Q: The target is a rhodanese domain-containing protein from an unclassified Pedobacter: MGEADITEIGGEELSVLMESSATLVVDVRELSELPKLNPKVIRQVPMSKFNTYLQTDIPQKNIVLLCQHGIRSVTAAEALNDKYGNTKNIYSLKGGIAKWQNYLKEVQR

The starting binder is an antibody Fv: VH: EVQLVESGGGLIQPGGSLRLSCVVSGFNLSKSIMSWIRQAPGKGLEWVSVILPDGFQIYADSVKGRFTISRDSSQNTLYLQMNSLRAEDTAVYYCARVNPSYGAWGQGTLVTVSS VL: DIQMTQSPSPLSASVGDRVTITCQASQDIGDELNWYQQKPGKAPKLLIHDASTLQAGVPSRFSGSGSGTDFTFTISSLQPEDIATYYCQQSFRYPKTFGGGTKVEIK

Structure prediction before any mutation:
Amino acid sequence: MGEADITEIGGEELSVLMESSATLVVDVRELSELPKLNPKVIRQVPMSKFNTYLQTDIPQKNIVLLCQHGIRSVTAAEALNDKYGNTKNIYSLKGGIAKWQNYLKEVQR
Amino acid sequence: EVQLVESGGGLIQPGGSLRLSCVVSGFNLSKSIMSWIRQAPGKGLEWVSVILPDGFQIYADSVKGRFTISRDSSQNTLYLQMNSLRAEDTAVYYCARVNPSYGAWGQGTLVTVSS
Amino acid sequence: DIQMTQSPSPLSASVGDRVTITCQASQDIGDELNWYQQKPGKAPKLLIHDASTLQAGVPSRFSGSGSGTDFTFTISSLQPEDIATYYCQQSFRYPKTFGGGTKVEIK
């Protein structure tokens, strides 16, 4: 058996991926969680609504999931990976917002 | 079991070209971040290049413009095309999988650049 | 580029000794620091990632600590099989640079 299919990335990989219009960044935190991120740049889809989201078609080739600490986002990434297989590149931000705040401020400008 | 096996090293003159191969098994190459790292004889480790699953490539300044990282997922193979080789490129070249630490390495292939 | 400075290099110690290796980054890298063991003629082996997290299967005598710019790798009781060169690596920013290495020898 190989290792888990989900590729975890850091802040610099996130910054590189977000330069492409083919990348969607999804915040899976619940709406009440802080700090708030820019919804024009990072789409918010809470884990509590994620099964409904899985029913939609995502056009972007690259999808980066994030949450506060990088744990819920792995679960969400696994669900997307099960749906899309090799047709999309699915990533989770290791350590989440808590670890990468400075990179997230840059990519949200 | 995760395996990475490098090949394609050898003796080459300055200005020459070589292509290194890294055949992988036990994981999905197309979804993986892959890197080349080198080690000159008796020296430390030097990061060389990375390729992301979407094909984005990053290189160390010392090799930029001369080396090209690529992959063929149907063959489970990562490549490093090395052009305009110089004496300072002499090293053992390792491929590694990154997630996000360098947890799986091949055993390396030696490239010697000498007149 | 972020420069990584290891000390001491080299290091001689006796079996059973506590061995400490330090690594300094030229700028704040948070906890984005890995430790590798390399035995002669072999590829490096990841022992510790994120400054202090042990890889599965790595003996508990190995540990790491630190954040920011100053990091420490410790072997609590040196064993004969621990003869190797140890490298730190920052994973905060490309290029993901390595320290110069610390060769550990048994007296």

Where do they meet?

A: Every structure here is computed, as is every verdict on whether a swap strengthens, weakens or maintains binding; none is measured. Numbering runs sequentially along each chain. Binder residues are marked heavy or light, and all others are the target's.

The heavy chain covers strand residues Thr7 and Glu8, the loop around Asn86, and helical Val16 and Leu17. The light chain meets basic Lys94 and Lys99, acidic Glu12 and Glu13, and aromatic Trp100 and Tyr103.

Q: Does heavy Lys31Ile with light Asp31Tyr leave affinity intact?

A: No, predicted affinity drops. Heavy Lys31 hydrogen-bonds to Asn81 and the backbones of Gly85 and Lys88. Isoleucine loses these bonds, keeping the backbone bond to Thr7 and resting against Asp5. Light Tyr31 gives up a salt bridge to Lys99. Either loss could be responsible.

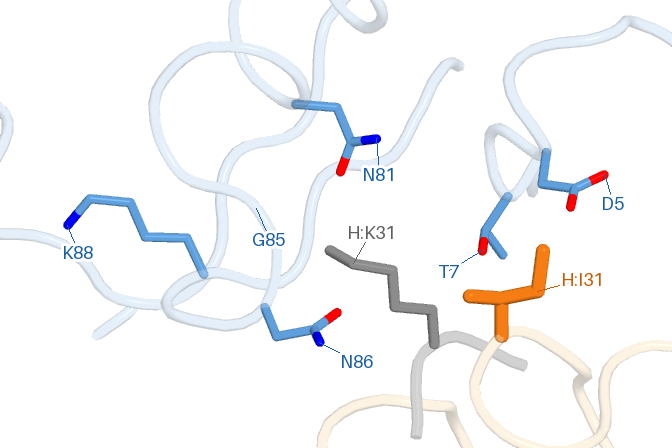
Heavy Lys31Ile near target Asp5, Thr7, Asn81 and Gly85, with the old side chain gray, the new one orange and target residues blue. Only one of the repeated predictions is pictured each time, with dashes for its possible hydrogen bonds; a bond that most other predictions lack is treated as absent in the text.

Q: Is binding worse or better with heavy Arg97Asn, light Asp31Tyr and light His49Phe?

A: Worse, the predictions say. Light Tyr31 again forfeits the Lys99 bridge, and light Phe49 cannot make histidine's hydrogen bond to Lys94, suggesting that these lysines need polar partners. Neither residue at heavy 97 holds a lasting contact here.

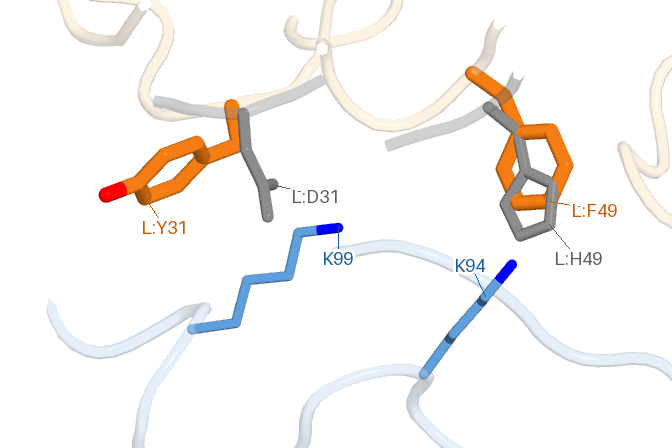
Light Asp31Tyr and light His49Phe beside target Lys94 and Lys99.

Q: True or false: light Asp50Thr with light Tyr94Arg would boost affinity.

A: False; computed affinity falls sharply. Light Asp50 bridges Lys94 and Lys99, while light Tyr94 lies against Glu12 and Glu13 and hydrogen-bonds to the latter. Arginine might seem suited to those acids, but the variant cannot be placed reliably, so its contacts are unknown.

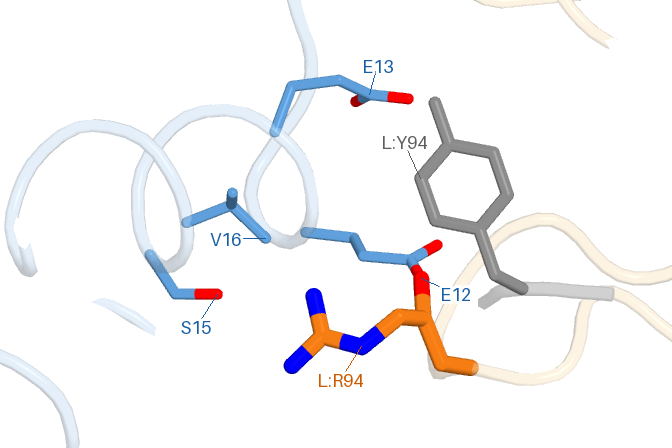
Light Tyr94Arg with target Glu12, Glu13, Ser15 and Val16.

Q: Might a variant with heavy Lys31Asn, heavy Arg97Tyr and heavy Asn99Tyr bind more poorly?

A: Yes, much poorer binding is expected. The shorter heavy Asn31 retains only the backbone bond to Thr7. Heavy Tyr99 trades a hydrogen bond to the Glu8 backbone for packing along Glu8, Ile9 and Gly10, and heavy Tyr97 finds no steady partner. The added packing apparently cannot make up for the losses.

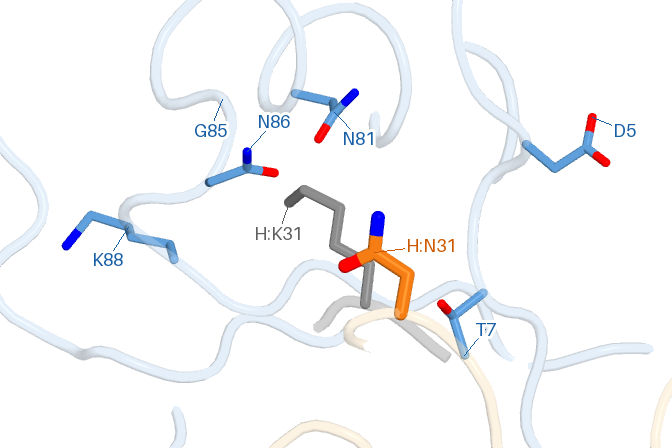
Heavy Lys31Asn among target Thr7, Asn81, Gly85 and Asn86.

Q: Imagine the parent sequence changed only by heavy Gly26Phe and heavy Pro100Glu. How would affinity compare?

A: It is predicted to be lower. Heavy Phe26 loses glycine's faint contact with the target's N-terminus. Heavy Glu100 gains salt bridges to Lys94 and Lys99 but loses proline's packing against Glu8. Those lysines already have acidic partners, so another may add little.

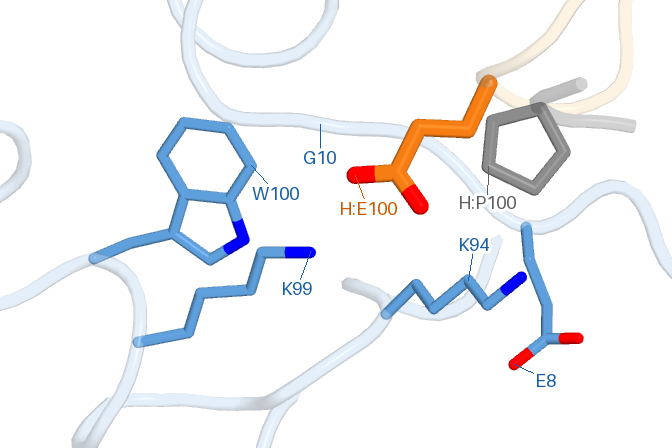
Heavy Pro100Glu near target Glu8, Lys94 and Lys99.

Q: Does affinity survive heavy Ser30Asn with light Asp50Phe?

A: No, modelled affinity declines. Light Phe50 lies against Lys94 and Lys99 where aspartate forms salt bridges to both, probably a poor exchange for charge pairing. Heavy Asn30 also loses serine's glancing contact with Asn86 and Asn89.

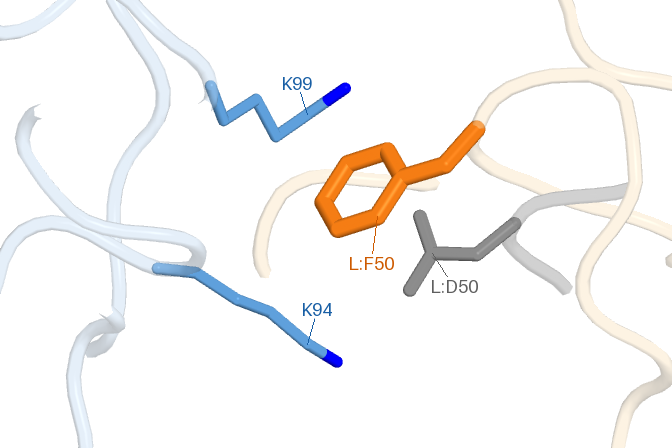
Light Asp50Phe beside target Lys94 and Lys99.

Q: Do heavy Lys31Arg, heavy Arg97Leu and heavy Asn99Ala make binding worse or better?

A: Worse, by prediction. Heavy Arg31 hydrogen-bonds to Thr7, Asn81 and Asn86 but misses the backbones of Gly85 and Lys88, so equal charge does not reproduce lysine's contacts. Heavy Ala99 drops the bond to Glu8, and heavy Leu97 has no stable contact. Any of them could contribute.

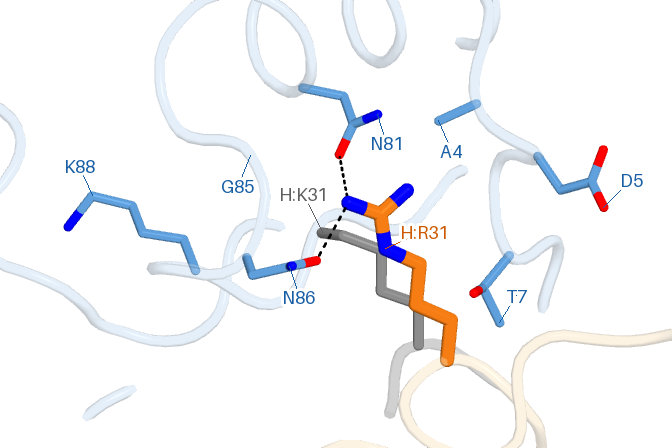
Heavy Lys31Arg among target Thr7, Asn81, Gly85 and Asn86.

Q: True or false: heavy Asn28Thr with heavy Val98Tyr would raise affinity.

A: True, predicted affinity rises, and both swaps enter the parent sequence. Heavy Thr28 loses a hydrogen bond to Asn86 and only grazes Asp5. Heavy Tyr98 just reaches Glu13, where valine has no steady contact. Elsewhere, heavy Pro100 gains packing with Ile9, but some light-chain contacts lapse. The contacts do not readily explain the gain.

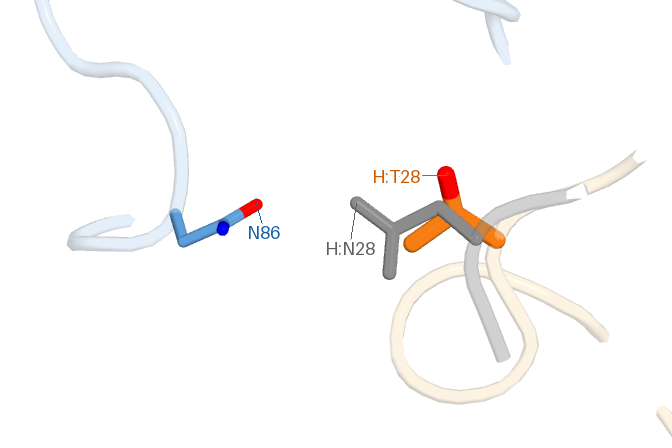
Heavy Asn28Thr beside target Asn86.

Q: Might heavy Ser30Trp with light Lys96Gln weaken binding?

A: Yes, weaker binding is expected. Neutral light Gln96 loses the salt bridge to Glu13. Heavy Trp30 settles against Gly85 and Asn86, while heavy Lys31 loses its hold on both, so the large ring may displace its neighbour.

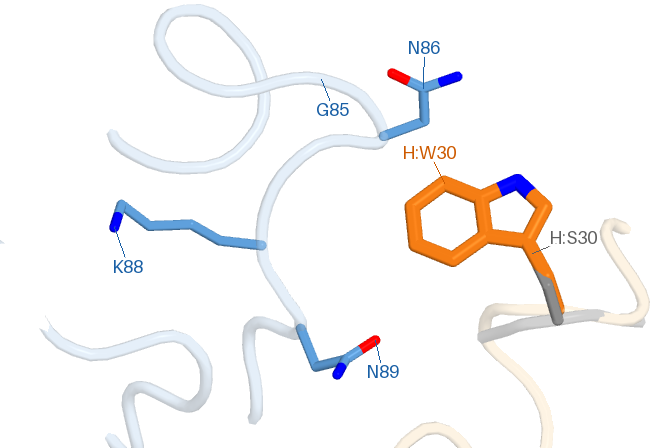
Heavy Ser30Trp near target Gly85, Asn86 and Asn89.

Q: Suppose the parent sequence takes heavy Ile58Phe, heavy Pro100Gly and light Gly30Ile. How does affinity compare?

A: Computed affinity is higher, and all three carry forward. Light Ile30 packs against Lys99 and Trp100, a surface that glycine leaves unused. Heavy Gly100 sheds most of proline's packing, and heavy Phe58 loses a marginal contact with Val16. Light Asp50 regains Lys94, and light Phe92 regains Trp100. The new nonpolar packing is a plausible cause, though this step does not isolate it.

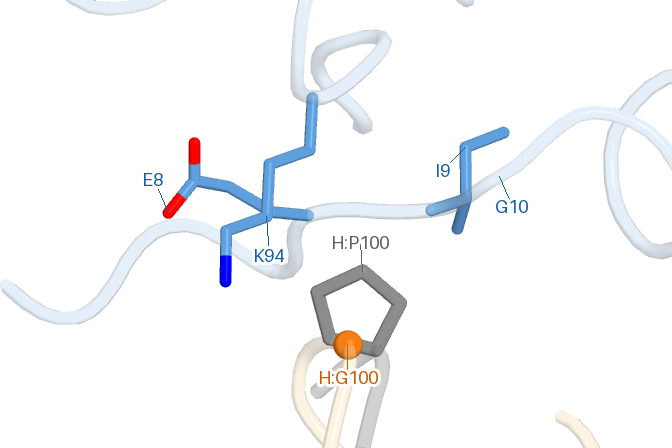
Heavy Pro100Gly with target Glu8, Ile9, Gly10 and Lys94.

Q: Do heavy Phe58Asn, light Arg93Lys and light Lys96Arg leave affinity intact?

A: Yes, predicted affinity is about the same, so the parent sequence stays. Light Arg96 preserves the Glu13 bridge, light Lys93 contacts Glu12 more loosely, and heavy 58 has no firm contact either way.

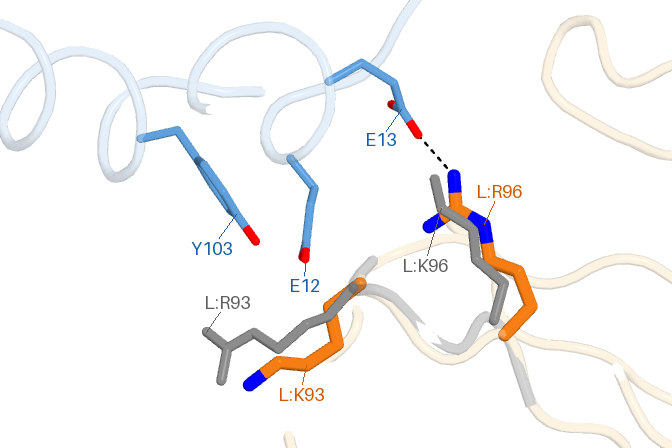
Light Arg93Lys and light Lys96Arg near target Glu12, Glu13 and Tyr103.

Q: Is binding worse or better with heavy Pro53Leu and heavy Phe56Ile?

A: Worse, as modelled. Heavy 53 still meets Asn89 and Tyr91, and heavy 56 still meets Val16, so the contacts give no clear reason. Proline's rigidity or the aromatic ring's broad face may matter.

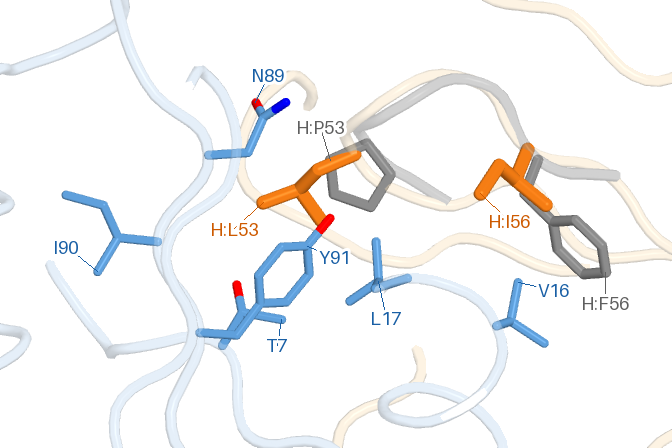
Heavy Pro53Leu and heavy Phe56Ile with target Val16, Asn89 and Tyr91.

Q: True or false: heavy Phe56Tyr, heavy Phe58Asn and light Lys96Arg would boost affinity.

A: False; computed affinity stays roughly level, and none is kept. Heavy Tyr56 maintains a ring against Val16, light Arg96 maintains the charge pair with Glu13, and heavy Asn58 adds no contact.

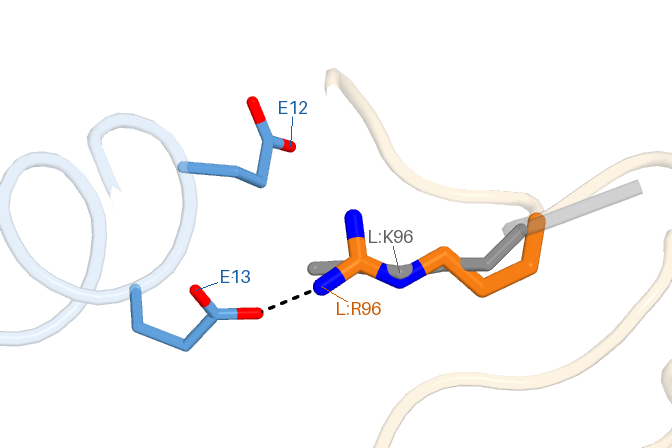
Light Lys96Arg beside target Glu12 and Glu13.

Q: Might heavy Ile33Val, heavy Asp54Ser and light His49Tyr give poorer binding?

A: No; similar binding is expected, and the parent sequence stands. The smaller heavy Val33 loosens contact with Thr7, while heavy Ser54 exchanges packing against Leu17 for a backbone hydrogen bond to Tyr91. Lys94 loses its bonds to light 49 and light Asp50 but gains one from the heavy Asn99 backbone, which may compensate.

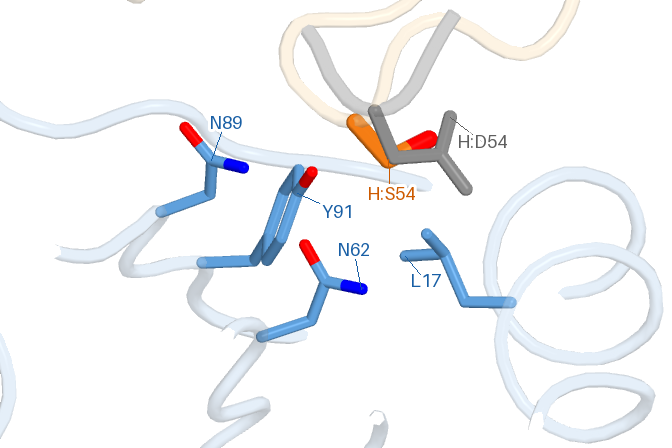
Heavy Asp54Ser among target Leu17, Asn62, Asn89 and Tyr91.

Q: Imagine only heavy Phe56Tyr, light Arg93Lys and light Lys96Arg. How would that compare with the parent sequence?

A: Predicted affinity is comparable, so nothing carries forward. The Val16 packing and Glu13 bridge persist, while light Lys93 merely skims Glu12 and Tyr103. Each swap preserves its ring or charge, which probably explains the tolerance.

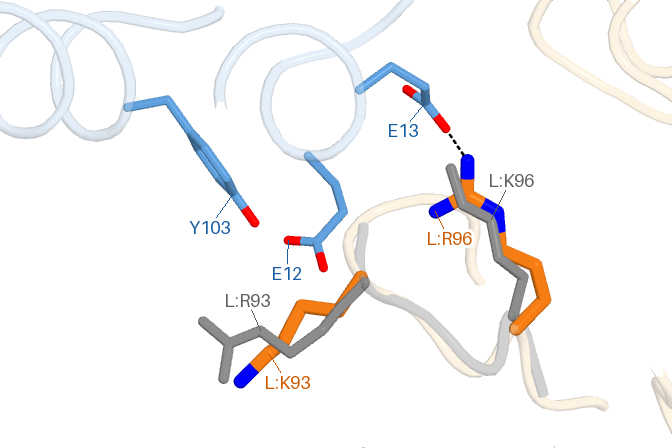
Light Arg93Lys and light Lys96Arg with target Glu12, Glu13 and Tyr103.

Q: Does affinity hold with heavy Arg97Leu, heavy Tyr98Leu and light Arg93Tyr?

A: No, modelled affinity drops steeply. In this parent sequence heavy Arg97 forms a salt bridge to Asp5, which leucine cannot make. Heavy Leu98 still grazes Glu13, and light Tyr93 still lies against Glu12. Every step replacing heavy Arg97 so far fares worse, hinting that it matters, though other swaps always accompany it.

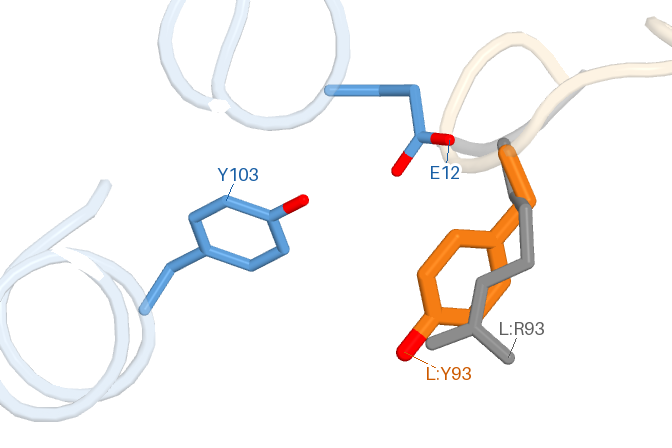
Light Arg93Tyr beside target Glu12 and Tyr103.

Q: Is binding worse or better with just heavy Phe56Tyr and light Arg93Lys?

A: Neither, by prediction, and the parent sequence remains. Heavy Tyr56 covers Val16 and light Lys93 rests against Glu12, much like the residues they replace.

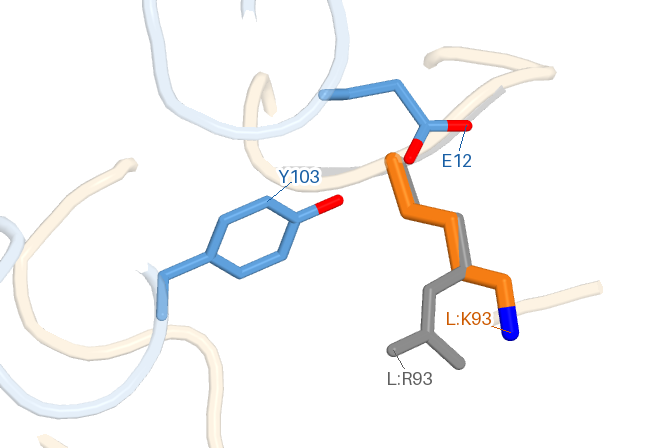
Light Arg93Lys near target Glu12 and Tyr103.

Q: True or false: heavy Phe56Tyr, heavy Phe58Asn and heavy Tyr102Thr would raise affinity.

A: True, computed affinity goes up, and all three are kept. Heavy Tyr56 stays on Val16, while heavy 58 and heavy 102 lack steady contacts before and after. Elsewhere, heavy Thr28 and heavy Lys31 engage Asp5, and heavy Tyr98 packs against Ile9, though some packing with Leu17 and Tyr91 goes. The first two swaps are neutral alongside light Lys96Arg, which suggests, without proving, an indirect effect of heavy Thr102 on loop shape.

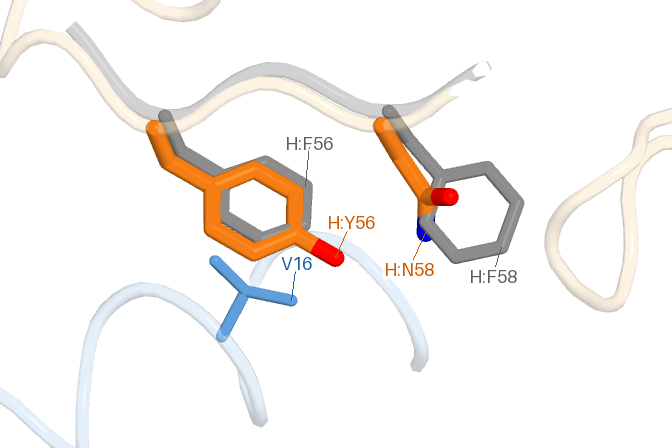
Heavy Phe56Tyr and heavy Phe58Asn beside target Val16.

Q: Which design comes out best overall?

A: That one, which has a confidently modelled interface and is predicted to bind far better than the start: VH: EVQLVESGGGLIQPGGSLRLSCVVSGFTLSKSIMSWIRQAPGKGLEWVSVILPDGYQNYADSVKGRFTISRDSSQNTLYLQMNSLRAEDTAVYYCARYNGSTGAWGQGTLVTVSS VL: DIQMTQSPSPLSASVGDRVTITCQASQDIIDELNWYQQKPGKAPKLLIHDASTLQAGVPSRFSGSGSGTDFTFTISSLQPEDIATYYCQQSFRYPKTFGGGTKVEIK

It carries heavy Asn28Thr, Phe56Tyr, Ile58Asn, Val98Tyr, Pro100Gly and Tyr102Thr, plus light Gly30Ile.

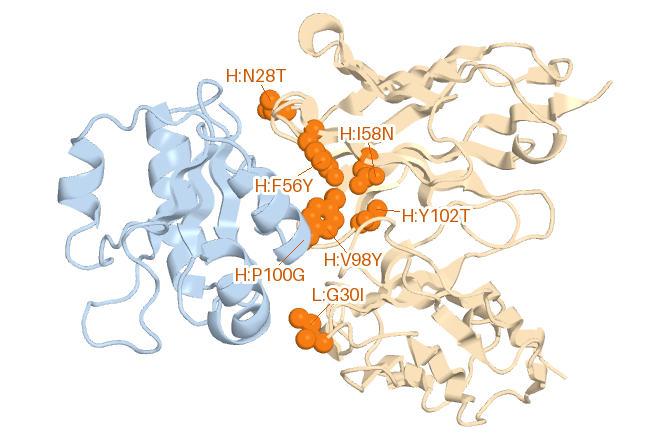
The whole final complex, with the target pale blue, the binder pale orange and side chains that differ from the start as orange spheres.

Q: What does this target want from a binder?

A: On the light chain, the predictions favor matched charges bordered by packing. Acids at light 31, 32 and 50 serve the Lys94 and Lys99 patch, while light Tyr94 and a lysine or arginine at light 96 hold Glu13. Light Ile30 and light Phe92 supply nonpolar cover for Trp100.

On the heavy chain, they favor heavy Lys31 bonding to Asn81 and Gly85, heavy Asn99 and heavy Gly100 bonding to the Glu8 backbone, and heavy Tyr98, which ends up against Ile9 with hydrogen bonds to Gly10 and Glu13. They also favor an aromatic ring at heavy 56 over Val16, and keeping heavy Pro53 and heavy Arg97.

The changes to avoid are aromatics in place of light Asp31 or light Asp50, a neutral residue at light 96, and replacing or crowding heavy Lys31. Every step combines swaps, so each of these preferences remains an inference.